The target is an HPt domain-containing protein from Spongiibacteraceae.

Target sequence: MSERELNEKPSVDAQLATLQAEYIANLYERVLPVLSLWQDYIASDYSPELLRDVYRKVHAIAGTSSILNVKPIDRLSNQVQIKIQTVLQAADIETTLIAEIGLTLNEILDVAKSGDINAPPINLNT

Starting nanobody, numbered sequentially along the chain: QVQLVESGGGLVRTGGSLRLSCAASGSTLSTYIVKWYRQAPGLQREWIATISITGKLFYASSVEGRFTGSRENEETVYLYLNNLEPEDTAVYYCEVVTPFAPTSYWGQGTQVTVSS

Structure prediction before any mutation:
């Protein structure tokens, strides 16, 4: 084994694992603004503009969680996106669906706060 | 369970002012979003103002600039009604809402009557 092989910088897999760990470590702080906007949505008597803002932030979290293989957040944030789209398309406010979104956002916050998140190693061949 | 009481209504002349109160019996309001509505005779209940848990204020366009919400303590939320017009005559209600559960509580209302 050559000395050059022993002195190479960290592999792509190691760099991705570092990015994943850093994302998880900061996830709670990324989610808090989403919950704040959600409360403003309710407080504004269901402003569609505020709901679109919530959607955009959840979409960003879903995308990053998918790329970095943060499974529970990827799954929960995609569920929230679908429910928000349903509310935005509906003629009337459905309080049951609003409550379901709120509960799912709180679950995302709880998972983010725990720090013990199911995040398998990132697999570039998939 | 939360029991709410609105108070502070009454009869005032056009241009007058009132302060409405929303208070919880045996509980605090610090963990609730507090929303104000009104219902004039023969009309649907209308949302008019909200005070968030952190004190952020939201208003319907019909009352913006004339009405002001305030959280002055943990037990009571106020709505200051200024420059009142006869069109503001209604029963005023508060609703408290939790942001992450399907529960809300209502009061029985306080009458505001604005004379010409």
């Amino acid at each position: 084994m050559s000395e050059r092989e022993l002195n190479e910088k960290p592999s792509v897999d190691a760099q991705l694992a570092t990015l994943q760990a850093e994302y998880i470590a900061n996830l709670y702080e990324r989610v808090l603004p989403v919950l704040s906007l959600w409360q403003d949505y309710i407080a504004s008597d269901y402003s569609p503009e505020l709901l679109r803002d919530v959607y955009r932030k959840v979409h960003a979290i879903a995308g990053t969680s998918s790329i970095l293989n943060v499974k529970p957040i990827d799954r929960l944030s995609n569920q929230v996106q679908i429910k928000i789209q349903t509310v935005l398309q509906a003629a009337d406010i459905e309080t049951t669906l609003i409550a379901e979104i709120g509960l799912t956002l709180n679950e995302i916050l709880d998972v983010a706060k725990s720090g013990d998140i199911n995040a398998p190693p990132i697999n570039l061949n998939t | 369970q939360v029991q709410l009481v609105e108070s502070g209504g009454g009869l005032v002349r056009t241009g007058g002012s009132l302060r409405l109160s929303c208070a919880a019996s045996g509980s605090t309001l610090s963990t609730y979003i507090v929303k104000w509505y009104r219902q004039a005779p023969g009309l649907q209940r209308e949302w008019i103002a909200t005070i968030s848990i952190t004190g952020k204020l939201f208003y319907a366009s019909s009352v913006e600039g004339r009405f002001t919400g305030s959280r002055e303590n943990e037990e009571t939320v106020y709505l200051y009604l200024n420059n009142l017009e006869p069109e503001d005559t209604a029963v005023y209600y508060c609703e408290v809402v939790t942001p992450f559960a399907p529960t809300s509580y209502w009061g029985q209302g306080t009458q505001v009557t604005v004379s010409s």

All structures and outcomes here are computed predictions, with no lab measurement behind them.

The first trial makes the swap F58S in the starting nanobody, which serves as the reference until a variant beats it. F58, in CDR2, packs against the target's D40, A43 and S44. The variant is predicted to bind far more weakly. No reliable pose emerges, probably because serine is too small and polar to cover the helix surface under the ring.

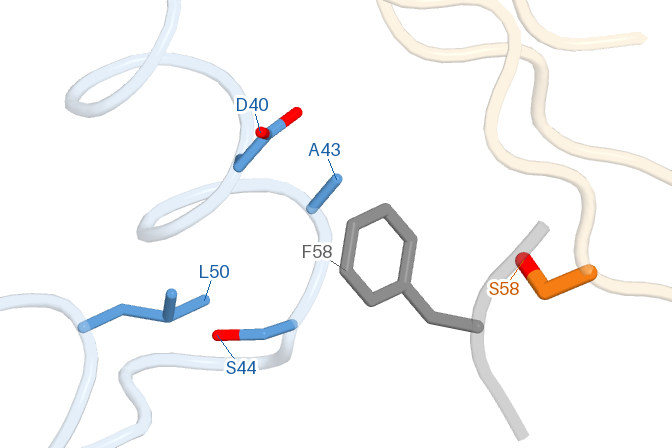
F58S beside target D40, A43, S44 and L50, with the old side chain gray, the new one orange and target residues blue. Each close-up shows one of several predicted models, with close polar atoms joined by dashes; the text goes by what most predictions agree on, which may be fewer bonds.

Next is T50W, also in CDR2, where the threonine rests on target A43 and hydrogen-bonds to its backbone. The swap is expected to lower affinity sharply. The model cannot place the variant with confidence; a bulky indole presumably neither fits so close to the helix nor reproduces the hydroxyl's bond.

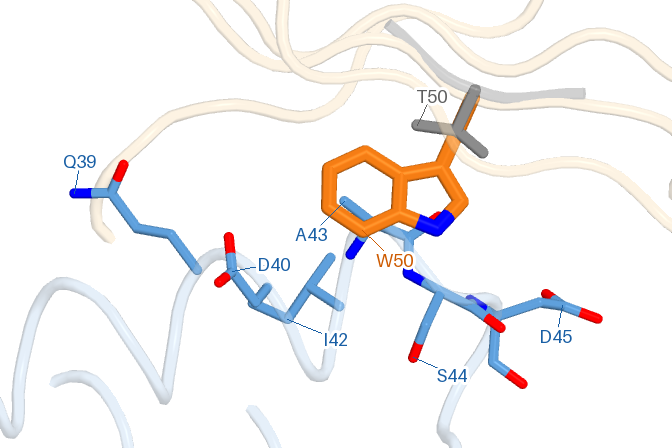
T50W laid onto the reference pose, near target I42, A43 and S44.

Trial 3 combines three CDR2 swaps, T50M/I53N/F58D. T50 and F58 both lie against target A43, while I53 only grazes target Q39. The result is likely a far poorer binder than the reference. It has no dependable pose. Losing the threonine hydroxyl and putting an acid near target D40 are both plausible costs, but the trial cannot apportion them.

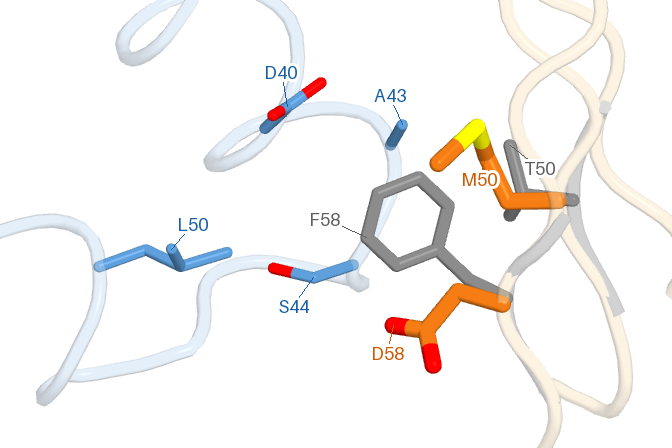
F58D and T50M laid onto the reference pose, near target D40, A43 and S44.

F58Y adds a single hydroxyl to the ring that covers target D40, A43 and S44. In silico, affinity declines steeply relative to the reference. With no trustworthy pose, the contacts offer no explanation. The hydroxyl may be poorly accommodated, and an aromatic ring alone is evidently not enough.

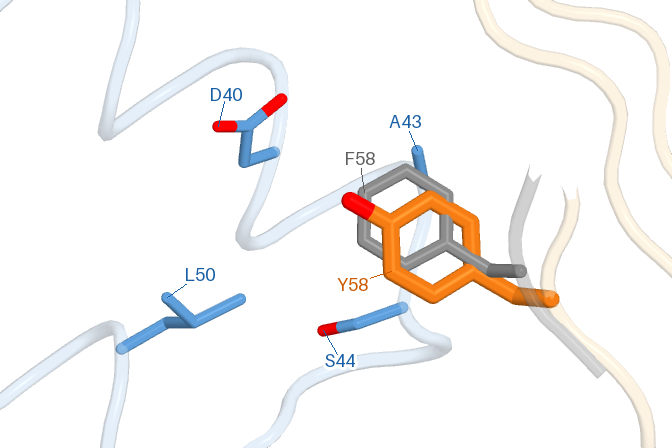
F58Y with target D40, A43, S44 and L50.

F58E replaces the same phenylalanine, on target D40, A43 and S44, with a flexible acid. Placed in the reference, it shifts predicted binding very unfavorably. The pose is again unresolved. Glutamate gives up the flat nonpolar face and would probably be repelled by the target's D40 and D45.

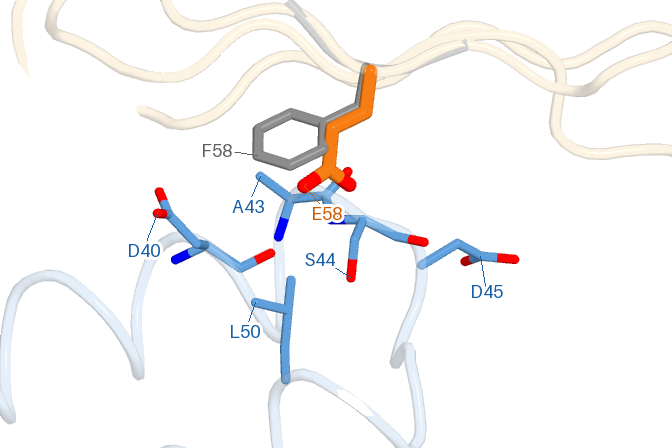
F58E laid onto the reference pose, near target D40, A43, S44 and D45.

Trial 6 moves to CDR3 with P99A. The proline packs on target Q39, and its backbone hydrogen-bonds to target W38. Predicted binding after the swap is reduced. Alanine keeps both interactions, so the contacts do not account for the drop, though a smaller side chain or a more flexible loop might. The starting design is still the reference.

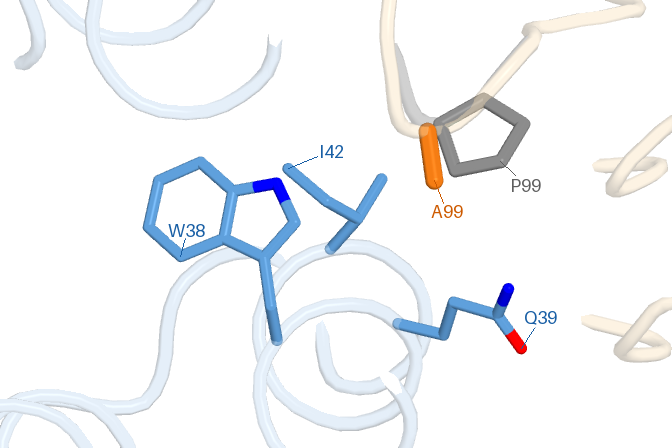
P99A with target W38, Q39 and I42.

T54D changes a CDR2 threonine that has no lasting contact with the target. The variant is predicted to bind much more tightly than the reference. The aspartate makes no lasting contact either, which leaves the gain unexplained; an effect on the shape of the CDR2 turn is one possibility. T54D is carried forward in the new reference.

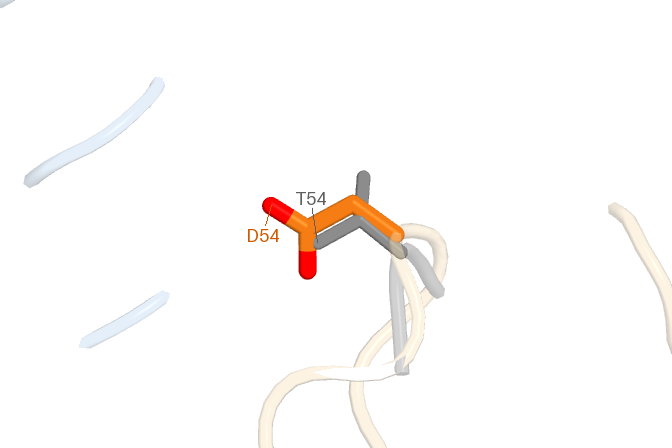
T54D, with no target residue close enough to be drawn.

Trial 8 is I33L/S52T/P99L, one swap in each CDR. In the reference, I33 packs on target Q39, I42 and A43, S52 brushes target A43, and P99 lies on target Q39 with its backbone bonded to target W38. Together the swaps are expected to raise affinity, and all three enter the reference.

L33 keeps the isoleucine's partners, T52 now packs on target Q39, and L99 adds packing on target W38 while retaining the earlier contacts. Target Q39 also gains hydrogen bonds from the binder's D54 and the backbone of its I53, and the binder's F100 trades target W38 for target G102. A closer fit around Q39 is a reasonable reading, but no single swap can take the credit.

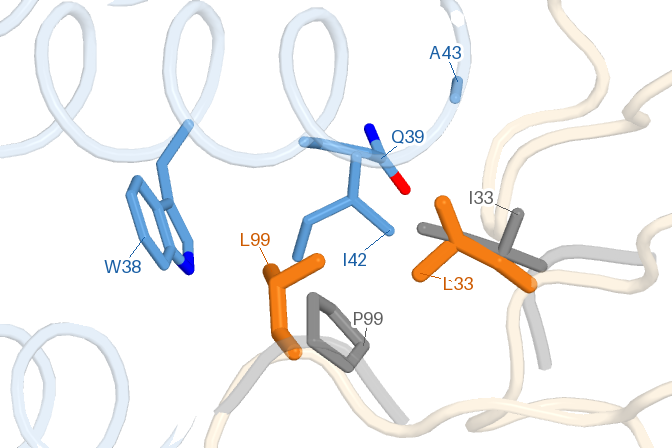
P99L and I33L with target W38, Q39, I42 and A43.

T28S removes a methyl group from a CDR1 residue with no steady hold on the target. The variant is likely on par with the reference. Serine stays out of contact too, as fits a position away from the interface. The binder's P102 settles onto target A99 without apparent benefit, and the swap is not kept.

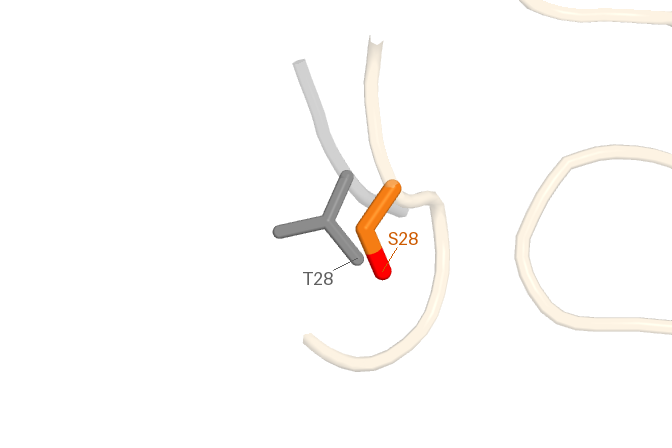
T28S, with no target residue within drawing range.

V97K puts a long, charged side chain at the base of CDR3, where valine only just reaches target I42. Computed affinity falls far below that of the reference. The lysine packs on I42 and hydrogen-bonds to target Y46, while the binder's D54 loses its bond to target Q39. The new contacts probably cannot repay the cost of partly burying a charge beside the nonpolar I42.

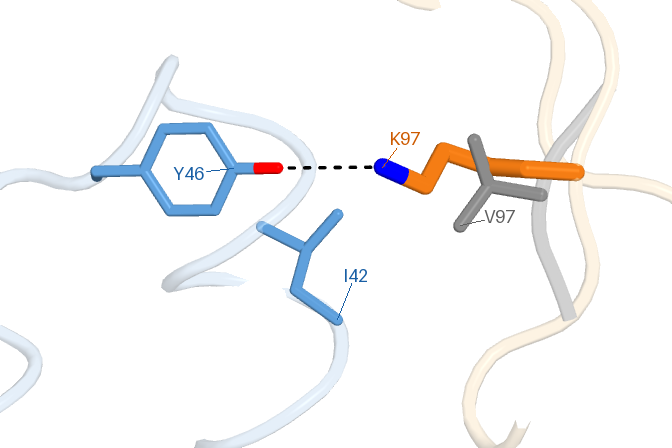
V97K with target I42 and Y46.

Trial 11 is P102I, further along CDR3, where the proline makes only glancing contact with target A99 and L103. The swap shifts predicted binding favorably. Isoleucine packs on target I42, I98 and A99, and the binder's F100 and A101 both gain contact with target L103. The branched side chain seems to fill a nonpolar patch between two target helices, seating the rest of the loop as it does so. This variant becomes the reference.

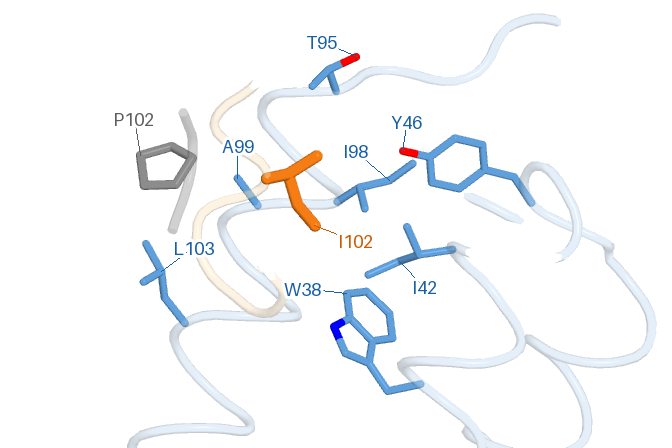
P102I among target W38, I42, I98, A99 and L103.

D54H replaces the CDR2 aspartate, which in this reference hydrogen-bonds to target Q39. Binding is predicted to be greatly reduced. Histidine finds no steady partner, and the backbone bond from the binder's I53 to Q39 disappears. In CDR3, L99 comes off target W38 and F100 off target L103. Such scattered losses suggest that aspartate helps set the whole binding geometry, beyond supplying one bond.

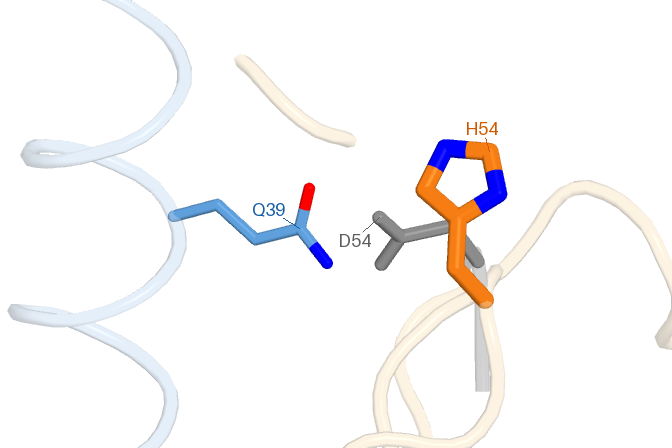
D54H with target Q39.

L99F enlarges the CDR3 leucine that packs on target W38 and Q39 and bonds to W38 through its backbone. The variant is modelled as binding far more weakly than the reference. The ring lies on target L35 and Q39, and both W38 interactions are gone. The binder's A101 gains target I42 and its I102 gains target L103, but F100 and A101 leave L103, and D54 releases target Q39. The ring appears too large for the leucine's place and pushes the loop out of register.

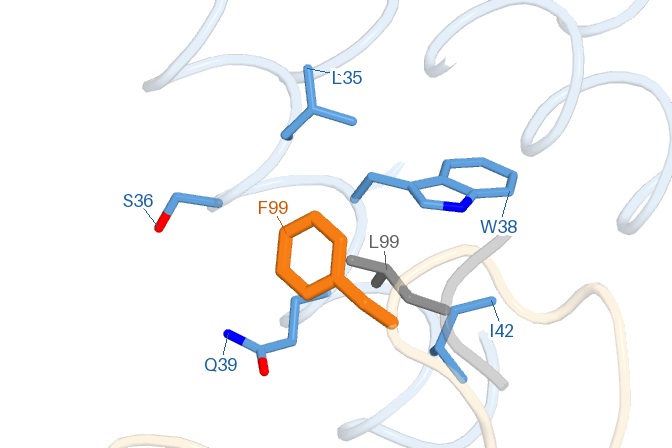
L99F with target L35, W38, Q39 and I42.

I102K exchanges the CDR3 isoleucine on target I42, I98 and A99 for lysine. It is expected to lower affinity. Lysine merely skims target T95, T96 and A99, while the binder's L99 loses its packing on target W38 and A101 loses target L103. The charged tip presumably prefers solvent, leaving the nonpolar patch unfilled.

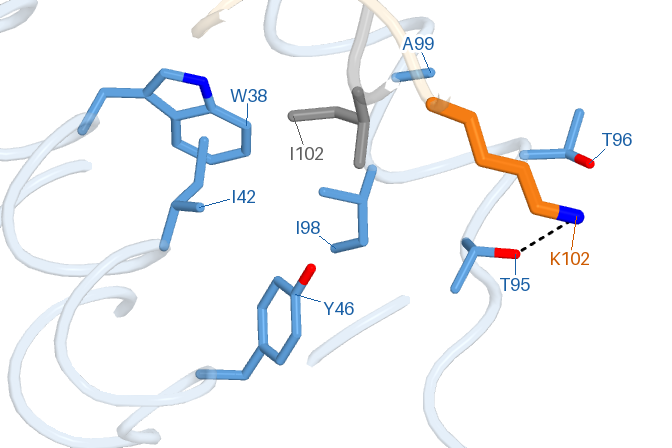
I102K near target I42, T95, T96, I98 and A99.

Trial 15 returns to CDR2 with F58W, enlarging the ring that sits on target D40, A43 and S44. The variant is likely about as good a binder as the reference. Tryptophan keeps all three contacts and reaches target L50, although the binder's D54 no longer bonds to target Q39. Unlike tyrosine, tried in an earlier background, it adds no hydroxyl, and its broad face seems to do the same job as phenylalanine's. The reference keeps F58.

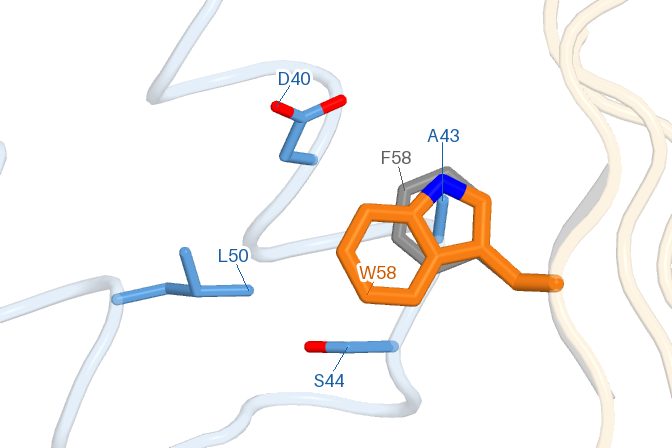
F58W with target D40, A43, S44 and L50.

L99W puts tryptophan in place of the CDR3 leucine that lies against target W38 and Q39. In silico, affinity drops far below the reference's. The indole packs on target L35 and Q39, and the backbone bond to W38 survives, but the packing on W38 does not. The binder's F100 gains a backbone bond with target L103 and leaves target G102, and D54 loses target Q39. Both aromatics tried here turn toward L35, which suggests that the space beside W38 has a size limit.

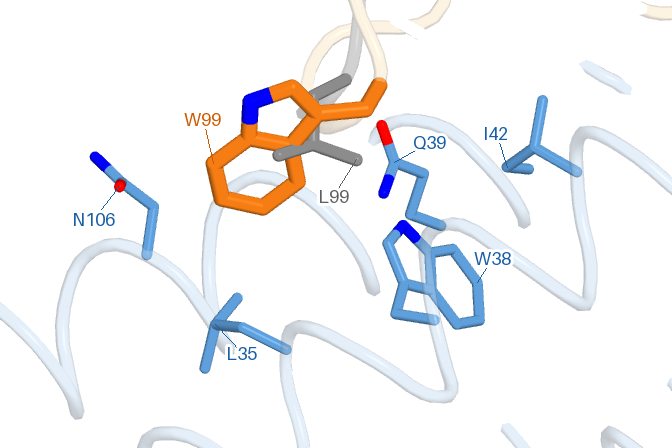
L99W with target L35, W38, Q39 and I42.

L33F/F58T/I102L alters a packing residue in each CDR. L33 lies on target Q39, I42 and A43, F58 on target D40, A43 and S44, and I102 on target I42, I98 and A99. The combination shifts predicted binding strongly for the worse. No credible pose is found. Losing the ring at 58 is a natural suspect, given F58S, but neither of the other swaps can be judged separately.

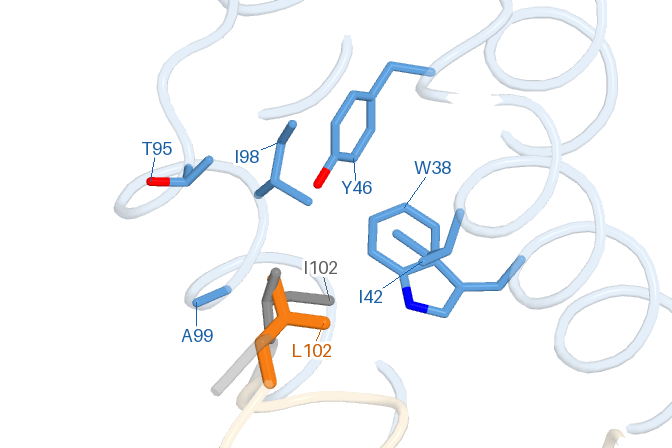
I102L, one of the three swaps, with target I42, I98 and A99.

Trial 18 is K56Q/F58L/F100I. In CDR2, K56 forms a salt bridge with target D40, and F58 covers target D40, A43 and S44. In CDR3, F100 spans target L35, G102, L103 and N106. Predicted binding after these swaps is much reduced.

Q56 has no steady contact, L58 keeps only target A43, and I100 only target L103. The binder's T52, I53 and D54 all lose target Q39, and a new hydrogen bond from its framework Y37 to target D45 does not compensate. Giving up a charge pair and two broad rings probably thins the interface too much, though the share of each is unknown.

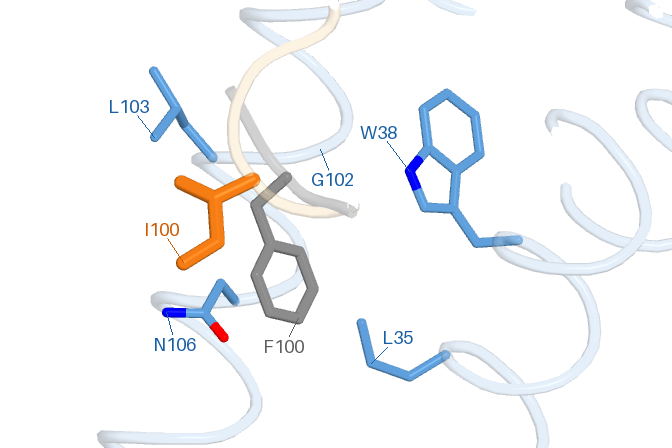
F100I, one of the three swaps, with target L35, G102, L103 and N106.

The best design overall is the one from trial 11, carrying I33L/S52T/T54D/P99L/P102I. It is predicted to bind far better than the starting nanobody, with a confidently modelled interface.

Final sequence: QVQLVESGGGLVRTGGSLRLSCAASGSTLSTYLVKWYRQAPGLQREWIATITIDGKLFYASSVEGRFTGSRENEETVYLYLNNLEPEDTAVYYCEVVTLFAITSYWGQGTQVTVSS

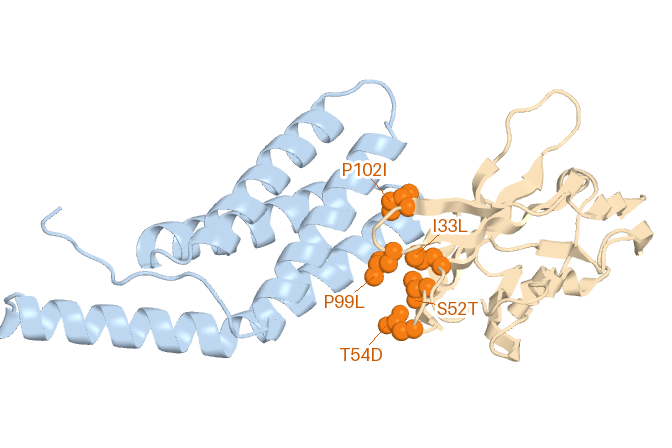
The final complex, with the target pale blue, the binder pale orange and the side chains that differ from the start as orange spheres.

The predictions favor a binder that grips the target from L35 to D45 and extends CDR3 onto the helix carrying I98, A99, G102, L103 and N106. On the first stretch, they favor phenylalanine or tryptophan at binder position 58, over target D40, A43 and S44, and a small threonine at 50, bonded to the backbone of target A43. Around target Q39, the preferred arrangement is the binder's L33, T52 and the backbone of I53, together with an aspartate at 54 whose value seems to go beyond its hydrogen bond. The binder's K35 and K56 pair with target D45 and D40 respectively, K35 also bonds to the backbone of target I42, and framework W47 packs on target S44 and D45. These three are sensible to retain, although none is tested alone.

In CDR3, the predictions favor nonpolar side chains of the appropriate size: leucine at 99 against target W38, and isoleucine at 102 on target I42, I98 and A99. Between them, the binder's F100 and A101 cover the area around target L103, though neither is tested alone either. The swaps to avoid on this evidence are small, acidic or hydroxyl-bearing residues at binder position 58, tryptophan at 50, histidine at 54, alanine or large aromatics at 99, and lysine at 97 or 102.